User: The target is the ribosomal protein S18 acetylase RimI-like enzyme from Streptomyces: MHVWAVNDSDDDLAAGLVGYTWATWLHVTYLWVDERHRGTGLGAALLREAERIASKDRGCRSSRLETWDFQAPRFYEKQGYEVVCVIPDYPPGITEYTLMKRLG

The starting design is a 90-residue minibinder: GKYDLSYLLVKNKDDDDDKYVPVIFVRAKGSLTPETFVFDATSKDLDDVIDEFKAFVRKLKKKHPKYAEEFDALLEKLDNEDDVEFYENN

Predicted complex (target, then binder):
Amino acid sequence: MHVWAVNDSDDDLAAGLVGYTWATWLHVTYLWVDERHRGTGLGAALLREAERIASKDRGCRSSRLETWDFQAPRFYEKQGYEVVCVIPDYPPGITEYTLMKRLG
Amino acid sequence: GKYDLSYLLVKNKDDDDDKYVPVIFVRAKGSLTPETFVFDATSKDLDDVIDEFKAFVRKLKKKHPKYAEEFDALLEKLDNEDDVEFYENN
């Protein structure tokens, strides 16, 4: 699954999402938003489309991801995700968060 | 139709005014790779933003005539403000 957005106003790649579906799960591998387009909700729009496609076309009932960004849980929680695992020092000095959401 | 269209009008709260980013996703049915169309609306008034969004959809229809049916259906939805799908980014 690849969702790429080029903004018509500047012709630059503004955001991208990479994921895959397996065993009724969407795995979001990567979600990136260019700094010039951060805070515009474009990341949320790409995530919602990935979830819609996974649910509609692959029958996915759940979505999950891992992140090491300590600010990322707030973003995903606004999208209906929950933190289900927190692993400190993985790697040392960095915390890994596992988040999931039920689709549908 | 051969295509699945979804759209979202992203609403951002600014200190003084709302800011809007319309987003359109179009894909062949069964594809996991949508084509994405996005622009930054310049108006802070919703009625004017919807007019900007309609103009953008008409521009896209000219550039991508294969999506004409899906874009016409979107234009019809945008003619009815109560049917417009929002996402509030906060």
């Amino acid at each position: 699954m690849h969702v790429w957005a080029v903004n018509d106003s500047d012709d630059d790649l503004a955001a991208g999402l990479v994921g895959y579906t397996w065993a009724t799960w969407l795995h979001v591998t990567y979600l990136w938003v260019d700094e010039r387009h951060r805070g515009t909700g474009l990341g949320a729009a790409l995530l919602r489309e990935a979830e819609r496609i996974a649910s509609k076309d692959r029958g996915c009932r759940s979505s999950r991801l891992e992140t090491w960004d300590f600010q990322a849980p707030r973003f995903y929680e606004k999208q209906g995700y929950e933190v289900v695992c927190v692993i400190p020092d993985y790697p040392p000095g960095i915390t890994e968060y596992t988040l999931m959401k039920r689709l549908g | 139709g051969k295509y699945d269209l979804s759209y979202l009008l992203v609403k951002n709260k600014d200190d003084d005014d709302d800011k809007y980013v319309p987003v359109i996703f179009v894909r062949a049915k069964g594809s996991l790779t949508p084509e994405t169309f996005v622009f930054d609306a310049t108006s802070k008034d919703l009625d004017d933003v919807i007019d900007e969004f309609k103009a953008f959809v008409r521009k896209l229809k000219k550039k991508h005539p294969k999506y004409a049916e899906e874009f016409d259906a979107l234009l019809e939805k945008l003619d009815n403000e109560d049917d417009v799908e929002f996402y509030e980014n906060n």

How does it sit on the target?

Reply: Its sheet lies against a target helix. On the binder's first strand, L8 touches target A45 and V10 touches G41. On the second, F25 sits among target V3, A45, L46 and E49, while R27 forms a salt bridge with D57. The third runs beside the target's N-terminal strand and the loop after it. All these structures are predictions, and every change in binding is computed from them rather than measured.

User: What does F39Y do?

Reply: Binder F39, on the third strand, only grazes target N7, D8 and S9. The variant is a poorer predicted binder than the start. Tyrosine finds no lasting contact, and binder V38 loses its packing against target N7, although binder K63 gains a salt bridge with target D8. The added hydroxyl may shift the strand without finding a partner.

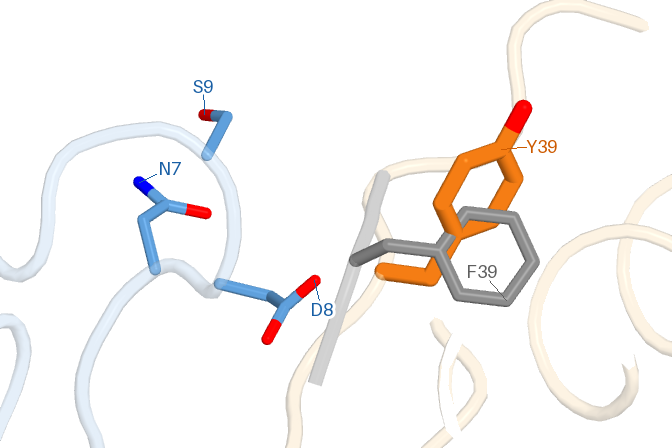
F39Y beside target N7, D8 and S9, with the old side chain gray, the new one orange and target residues blue. Only one of the repeated predictions is pictured each time, with dashes for its possible hydrogen bonds; some don't hold up in repeat predictions, and the text doesn't count them.

User: What about F25I?

Reply: The F25 ring spans target V3 on the strand and A45, L46 and E49 on the helix. The change brings a large predicted loss. The binder can no longer be placed reliably, which suggests that a shorter, branched side chain cannot fill the space the ring covers.

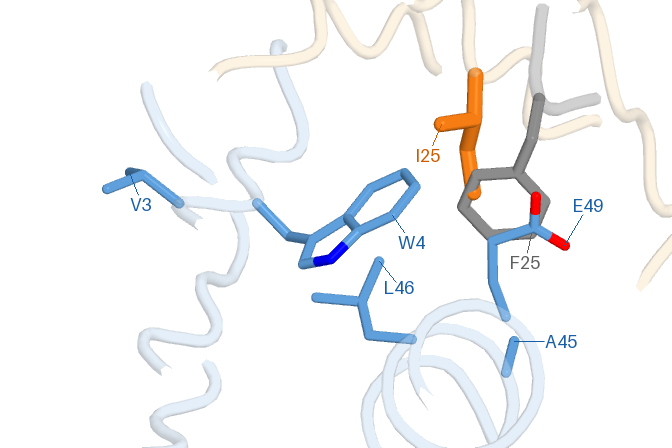
F25I with target V3, W4, A45, L46 and E49.

User: And S31I+T33S?

Reply: Binder S31, in a loop, brushes target I53 and D57, while T33 on the third strand brushes H2. The pair is computed to be strongly unfavorable. No dependable binding arrangement emerges. Such light contacts do not explain this, and neither change can be singled out.

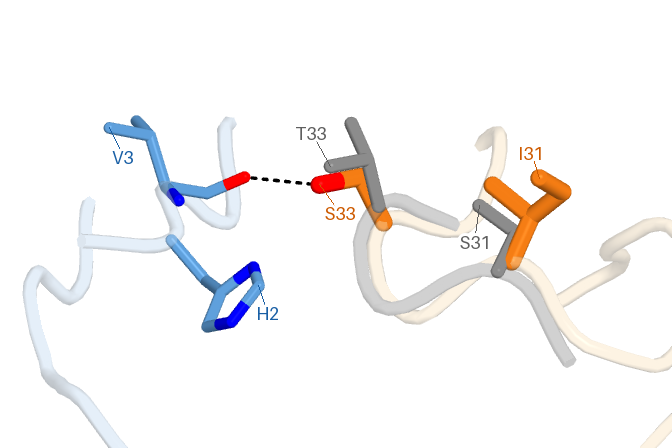
S31I+T33S near target H2 and V3.

User: How does V38L+N90Q fare?

Reply: Binder V38 rests against target N7 and shares a backbone hydrogen bond with D8. The backbone of N90, at the binder's end, bonds to target K78. This variant is a much poorer predicted binder, and its placement is uncertain. Leucine favors strands less than valine does, which might matter, but the changes are not separated.

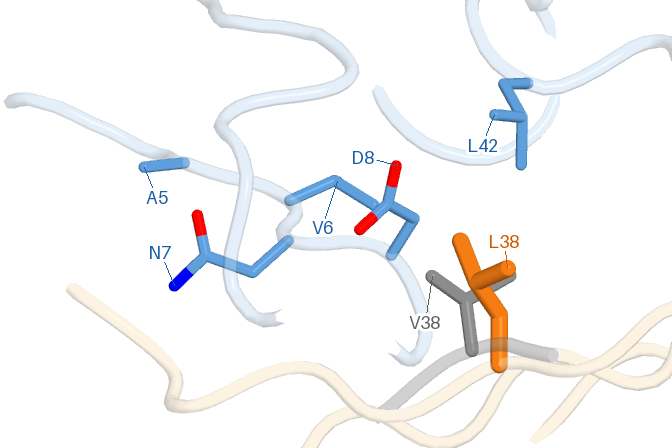
V38L among target A5, V6, N7, D8 and L42.

User: What happens with N89D?

Reply: Binder N89, in the terminal loop, hydrogen bonds to the backbone of target G39 and lies against G41. The predicted loss is large, leaving no trustworthy picture of the complex. Aspartate has nearly the same shape, so the likely cause is its charge or its inability to donate a hydrogen bond to a backbone carbonyl.

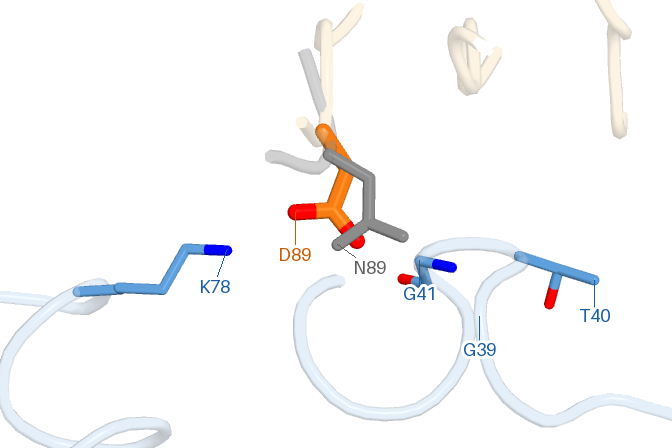
N89D with target G39, T40, G41 and K78.

User: And N12Q+K59R?

Reply: N12, on the binder's first strand, touches target T40 and bonds to its backbone. K59, on the binder's first helix, forms a salt bridge with target D8. Together the changes are computed to be very unfavorable, and the binder finds no clear position. Both preserve chemical character, so reach or shape may be the problem at either site.

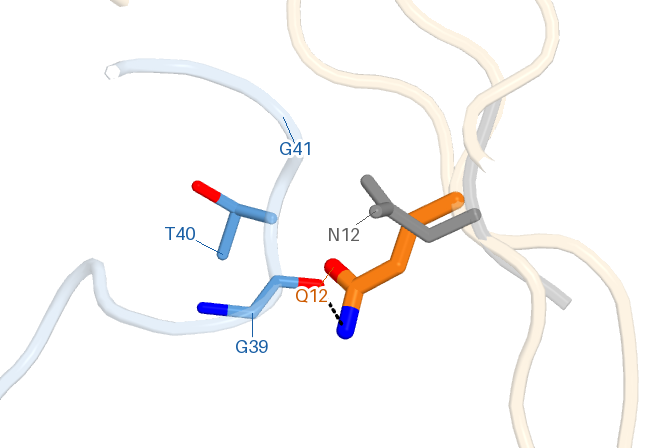
N12Q beside target G39, T40 and G41.

User: What does V10I+L32D do?

Reply: Binder V10 touches target G41. L32, in the loop before the third strand, rests against target M1 and R58 and pairs its backbone with H2. The variant is a better predicted binder and replaces the start as the running best.

I10 still touches G41. D32 keeps the leucine's contacts, adding a salt bridge with target R58 and a hydrogen bond to the M1 backbone, while binder G30 loses its bond to target D57. Placing an acid beside the arginine plausibly helps, though the larger isoleucine may contribute. Both changes carry forward.

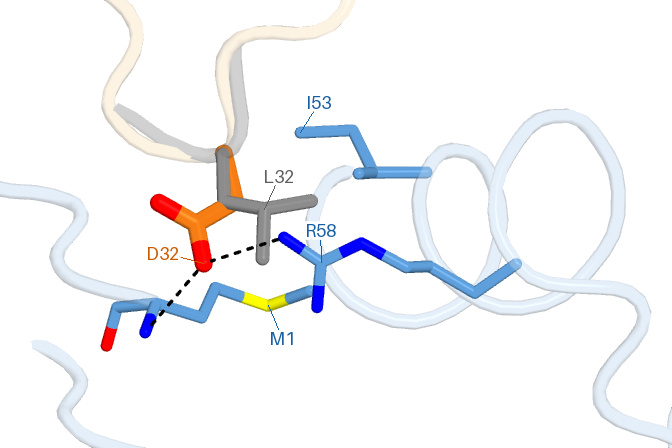
L32D with target M1, I53 and R58.

User: What about D4S+N89Q?

Reply: Binder D4, on the first strand, forms a salt bridge with target R52 but lies near the like-charged E49. Binder N89 meets target G39 and G41. Against the new running best, this is a large predicted loss, with no reliable placement. Removing the salt bridge could outweigh any relief from repulsion. Alternatively, since N89D also fares badly, position 89 may need both the amide and the length of asparagine.

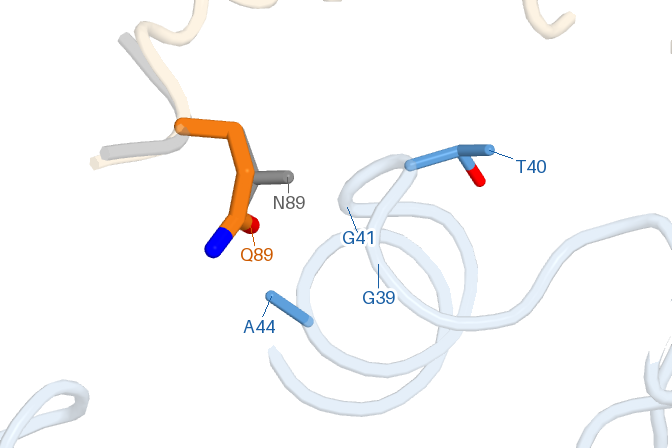
N89Q near target G39, T40, G41 and A44.

User: How does D40V compare?

Reply: Binder D40, in the loop after the third strand, hydrogen bonds to target N7 and, through its backbone, to S9. Valine is computed to be strongly unfavorable. It holds no steady contact with the target, probably because a nonpolar side chain cannot replace the bond that secures this loop to N7.

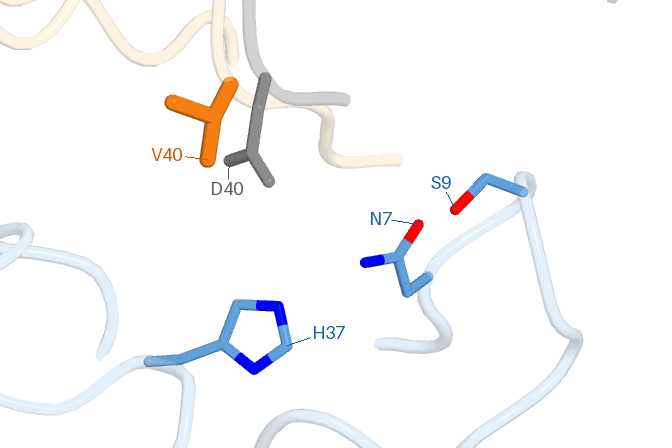
D40V with target N7, S9 and H37.

User: And D40S+F56V?

Reply: D40 makes those same bonds, and F56 on the binder's first helix leans on target D8. The result is a poorer predicted binder. Neither new residue keeps hold of the target. Binder T36 gains a backbone bond with target V6 and binder E85 a salt bridge with R48, while packing is lost between binder T33 and target H2, and between binder Y87 and R48. Serine, like valine, seems unable to stand in for aspartate, though losing the ring may also cost something.

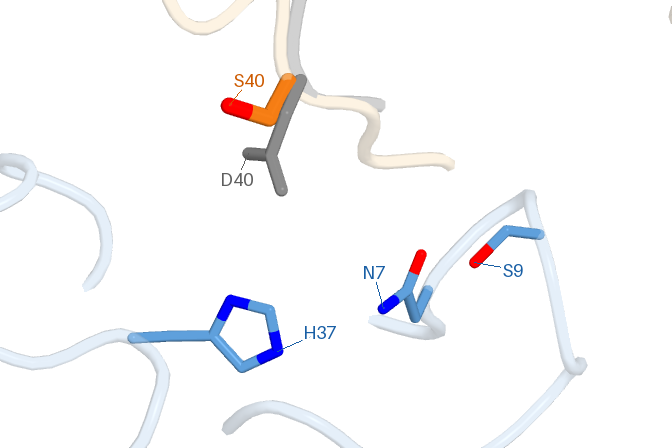
D40S with target N7, S9 and H37.

User: What happens with P34T?

Reply: Binder P34, on the third strand, sits against target V3 and I53. The change gives a predicted gain and joins V10I and L32D in the running best.

T34 still touches V3 and makes backbone hydrogen bonds with target H2 and W4, and binder T36 gains backbone bonds with W4 and V6. Proline lacks a backbone amide hydrogen, so replacing it with strand-friendly threonine probably lets the two strands pair more fully. That apparently outweighs binder D32 losing target M1, T33 losing its packing on H2, and binder D4 approaching the like-charged target D57.

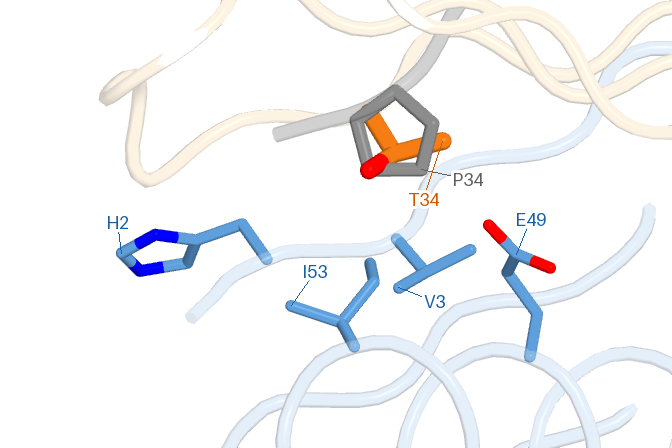
P34T among target H2, V3, E49 and I53.

User: What about V21M+L74V?

Reply: Neither V21 on the binder's second strand nor L74 on its second helix consistently touches the target. The pair is computed to be unfavorable. M21 reaches target T40, V74 stays out of contact, and binder V38 loses its packing against target L42. Methionine may disturb nearby packing, or valine may weaken the binder's helix.

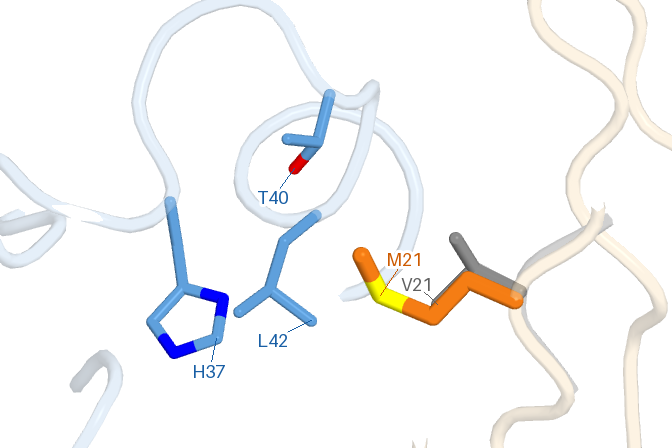
V21M near target H37, T40 and L42.

User: And E35Q?

Reply: Binder E35, on the third strand, only skims target W4. The variant is a far poorer predicted binder. Q35 makes no lasting contact. Backbone bonds from binder D32 and T34 move from target H2 to V3, and binder F25 loses V3. This suggests that the glutamate helps keep the strands aligned, although its own contacts do not show how.

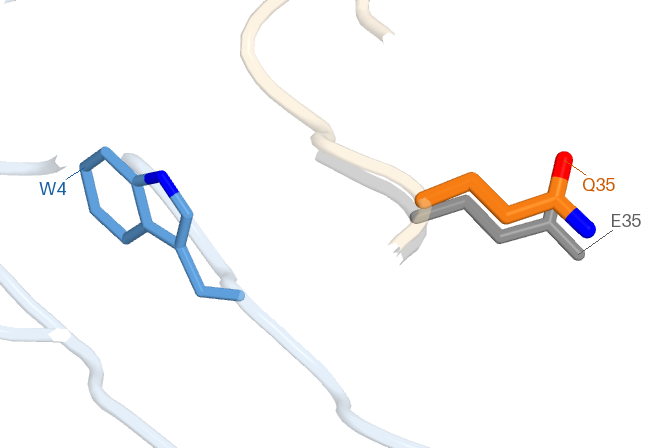
E35Q beside target W4.

User: How does V21M+E35Q fare?

Reply: In the running best, V21 has no regular target partner and E35 skims target W4. The combination is a predicted loss, though smaller than with E35Q alone. M21 touches target T40 and L42, Q35 has no steady partner, and binder K63 gains a salt bridge with target D11. Binder V38 loses its backbone bonds to target V6 and D8 and its contact with L42. The methionine's packing may partly offset the disturbed strand pairing.

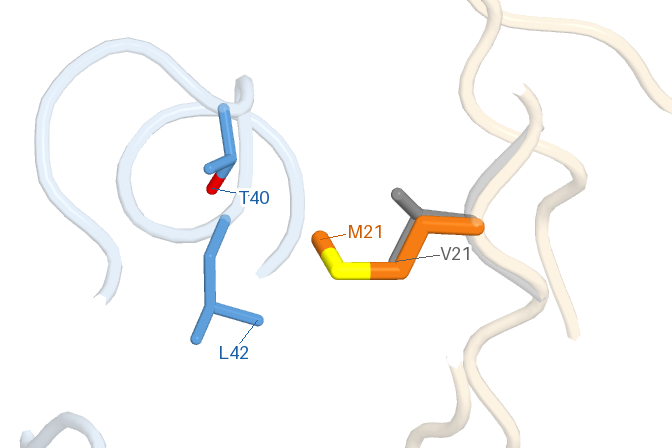
V21M with target T40 and L42.

User: What does T33V do?

Reply: Binder T33 lightly touches target H2 and W4. Valine there is computed to be unfavorable. It makes the same light contacts, so these do not explain the loss. The two side chains are similar in shape, which hints that the hydroxyl matters.

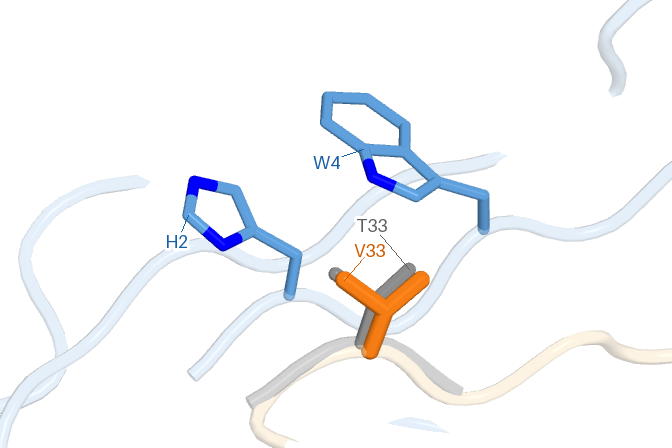
T33V beside target H2 and W4.

User: And S6T+E35Q?

Reply: Binder S6, on the first strand, hydrogen bonds to target E49, and E35 brushes target W4. The predicted loss is large. T6 keeps the bond and adds contact with target R52, binder V23 reaches target L42, and Q35 again has no steady partner. Backbone bonds disappear from binder T36 to target V6, and from binder V38 to V6 and D8. Every variant containing E35Q disturbs the strand pairing, making it the likelier cause, while the effect of S6T alone is unknown.

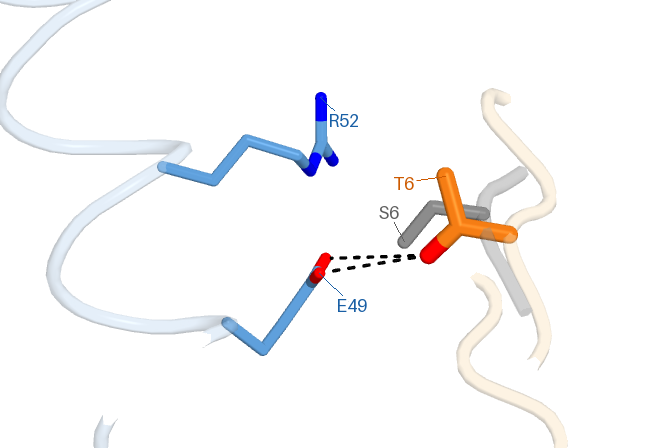
S6T with target E49 and R52.

User: Which design comes out best overall?

Reply: The one carrying V10I+L32D+P34T, a far better predicted binder than the start, with a confidently modelled interface. Its sequence is: GKYDLSYLLIKNKDDDDDKYVPVIFVRAKGSDTTETFVFDATSKDLDDVIDEFKAFVRKLKKKHPKYAEEFDALLEKLDNEDDVEFYENN

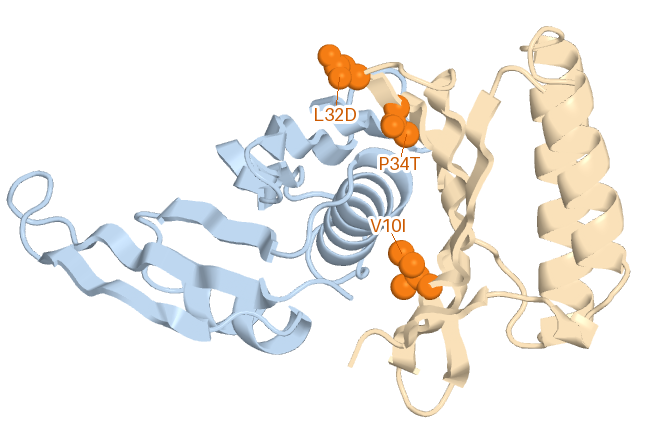
The whole final complex, with the target pale blue, the binder pale orange and the side chains changed by V10I+L32D+P34T as orange spheres.

User: What does this target want from a binder?

Reply: The predictions favor a binder strand that pairs along target H2, W4, V6 and D8, using the backbone at binder positions 32, 34, 36 and 38. Threonine suits position 34 better than proline. Aspartates flank this stretch, with binder D32 facing target R58 and binder D40 bonding to target N7.

Against the target helix, they favor an aromatic ring at binder position 25, with aliphatic L8 and I10 nearby, although I10 is only assessed together with D32. Binder N12 and N89 offer short amides to the target backbone at T40 and G39. The best design also keeps salt bridges from binder D4, R27 and K59 to target R52, D57 and D8, respectively.

The predictions argue against isoleucine at binder position 25, tyrosine at 39, an acid at 89 and removing the acid at 40. They also favor keeping binder T33 and E35, where even conservative changes bring predicted losses despite little direct contact with the target.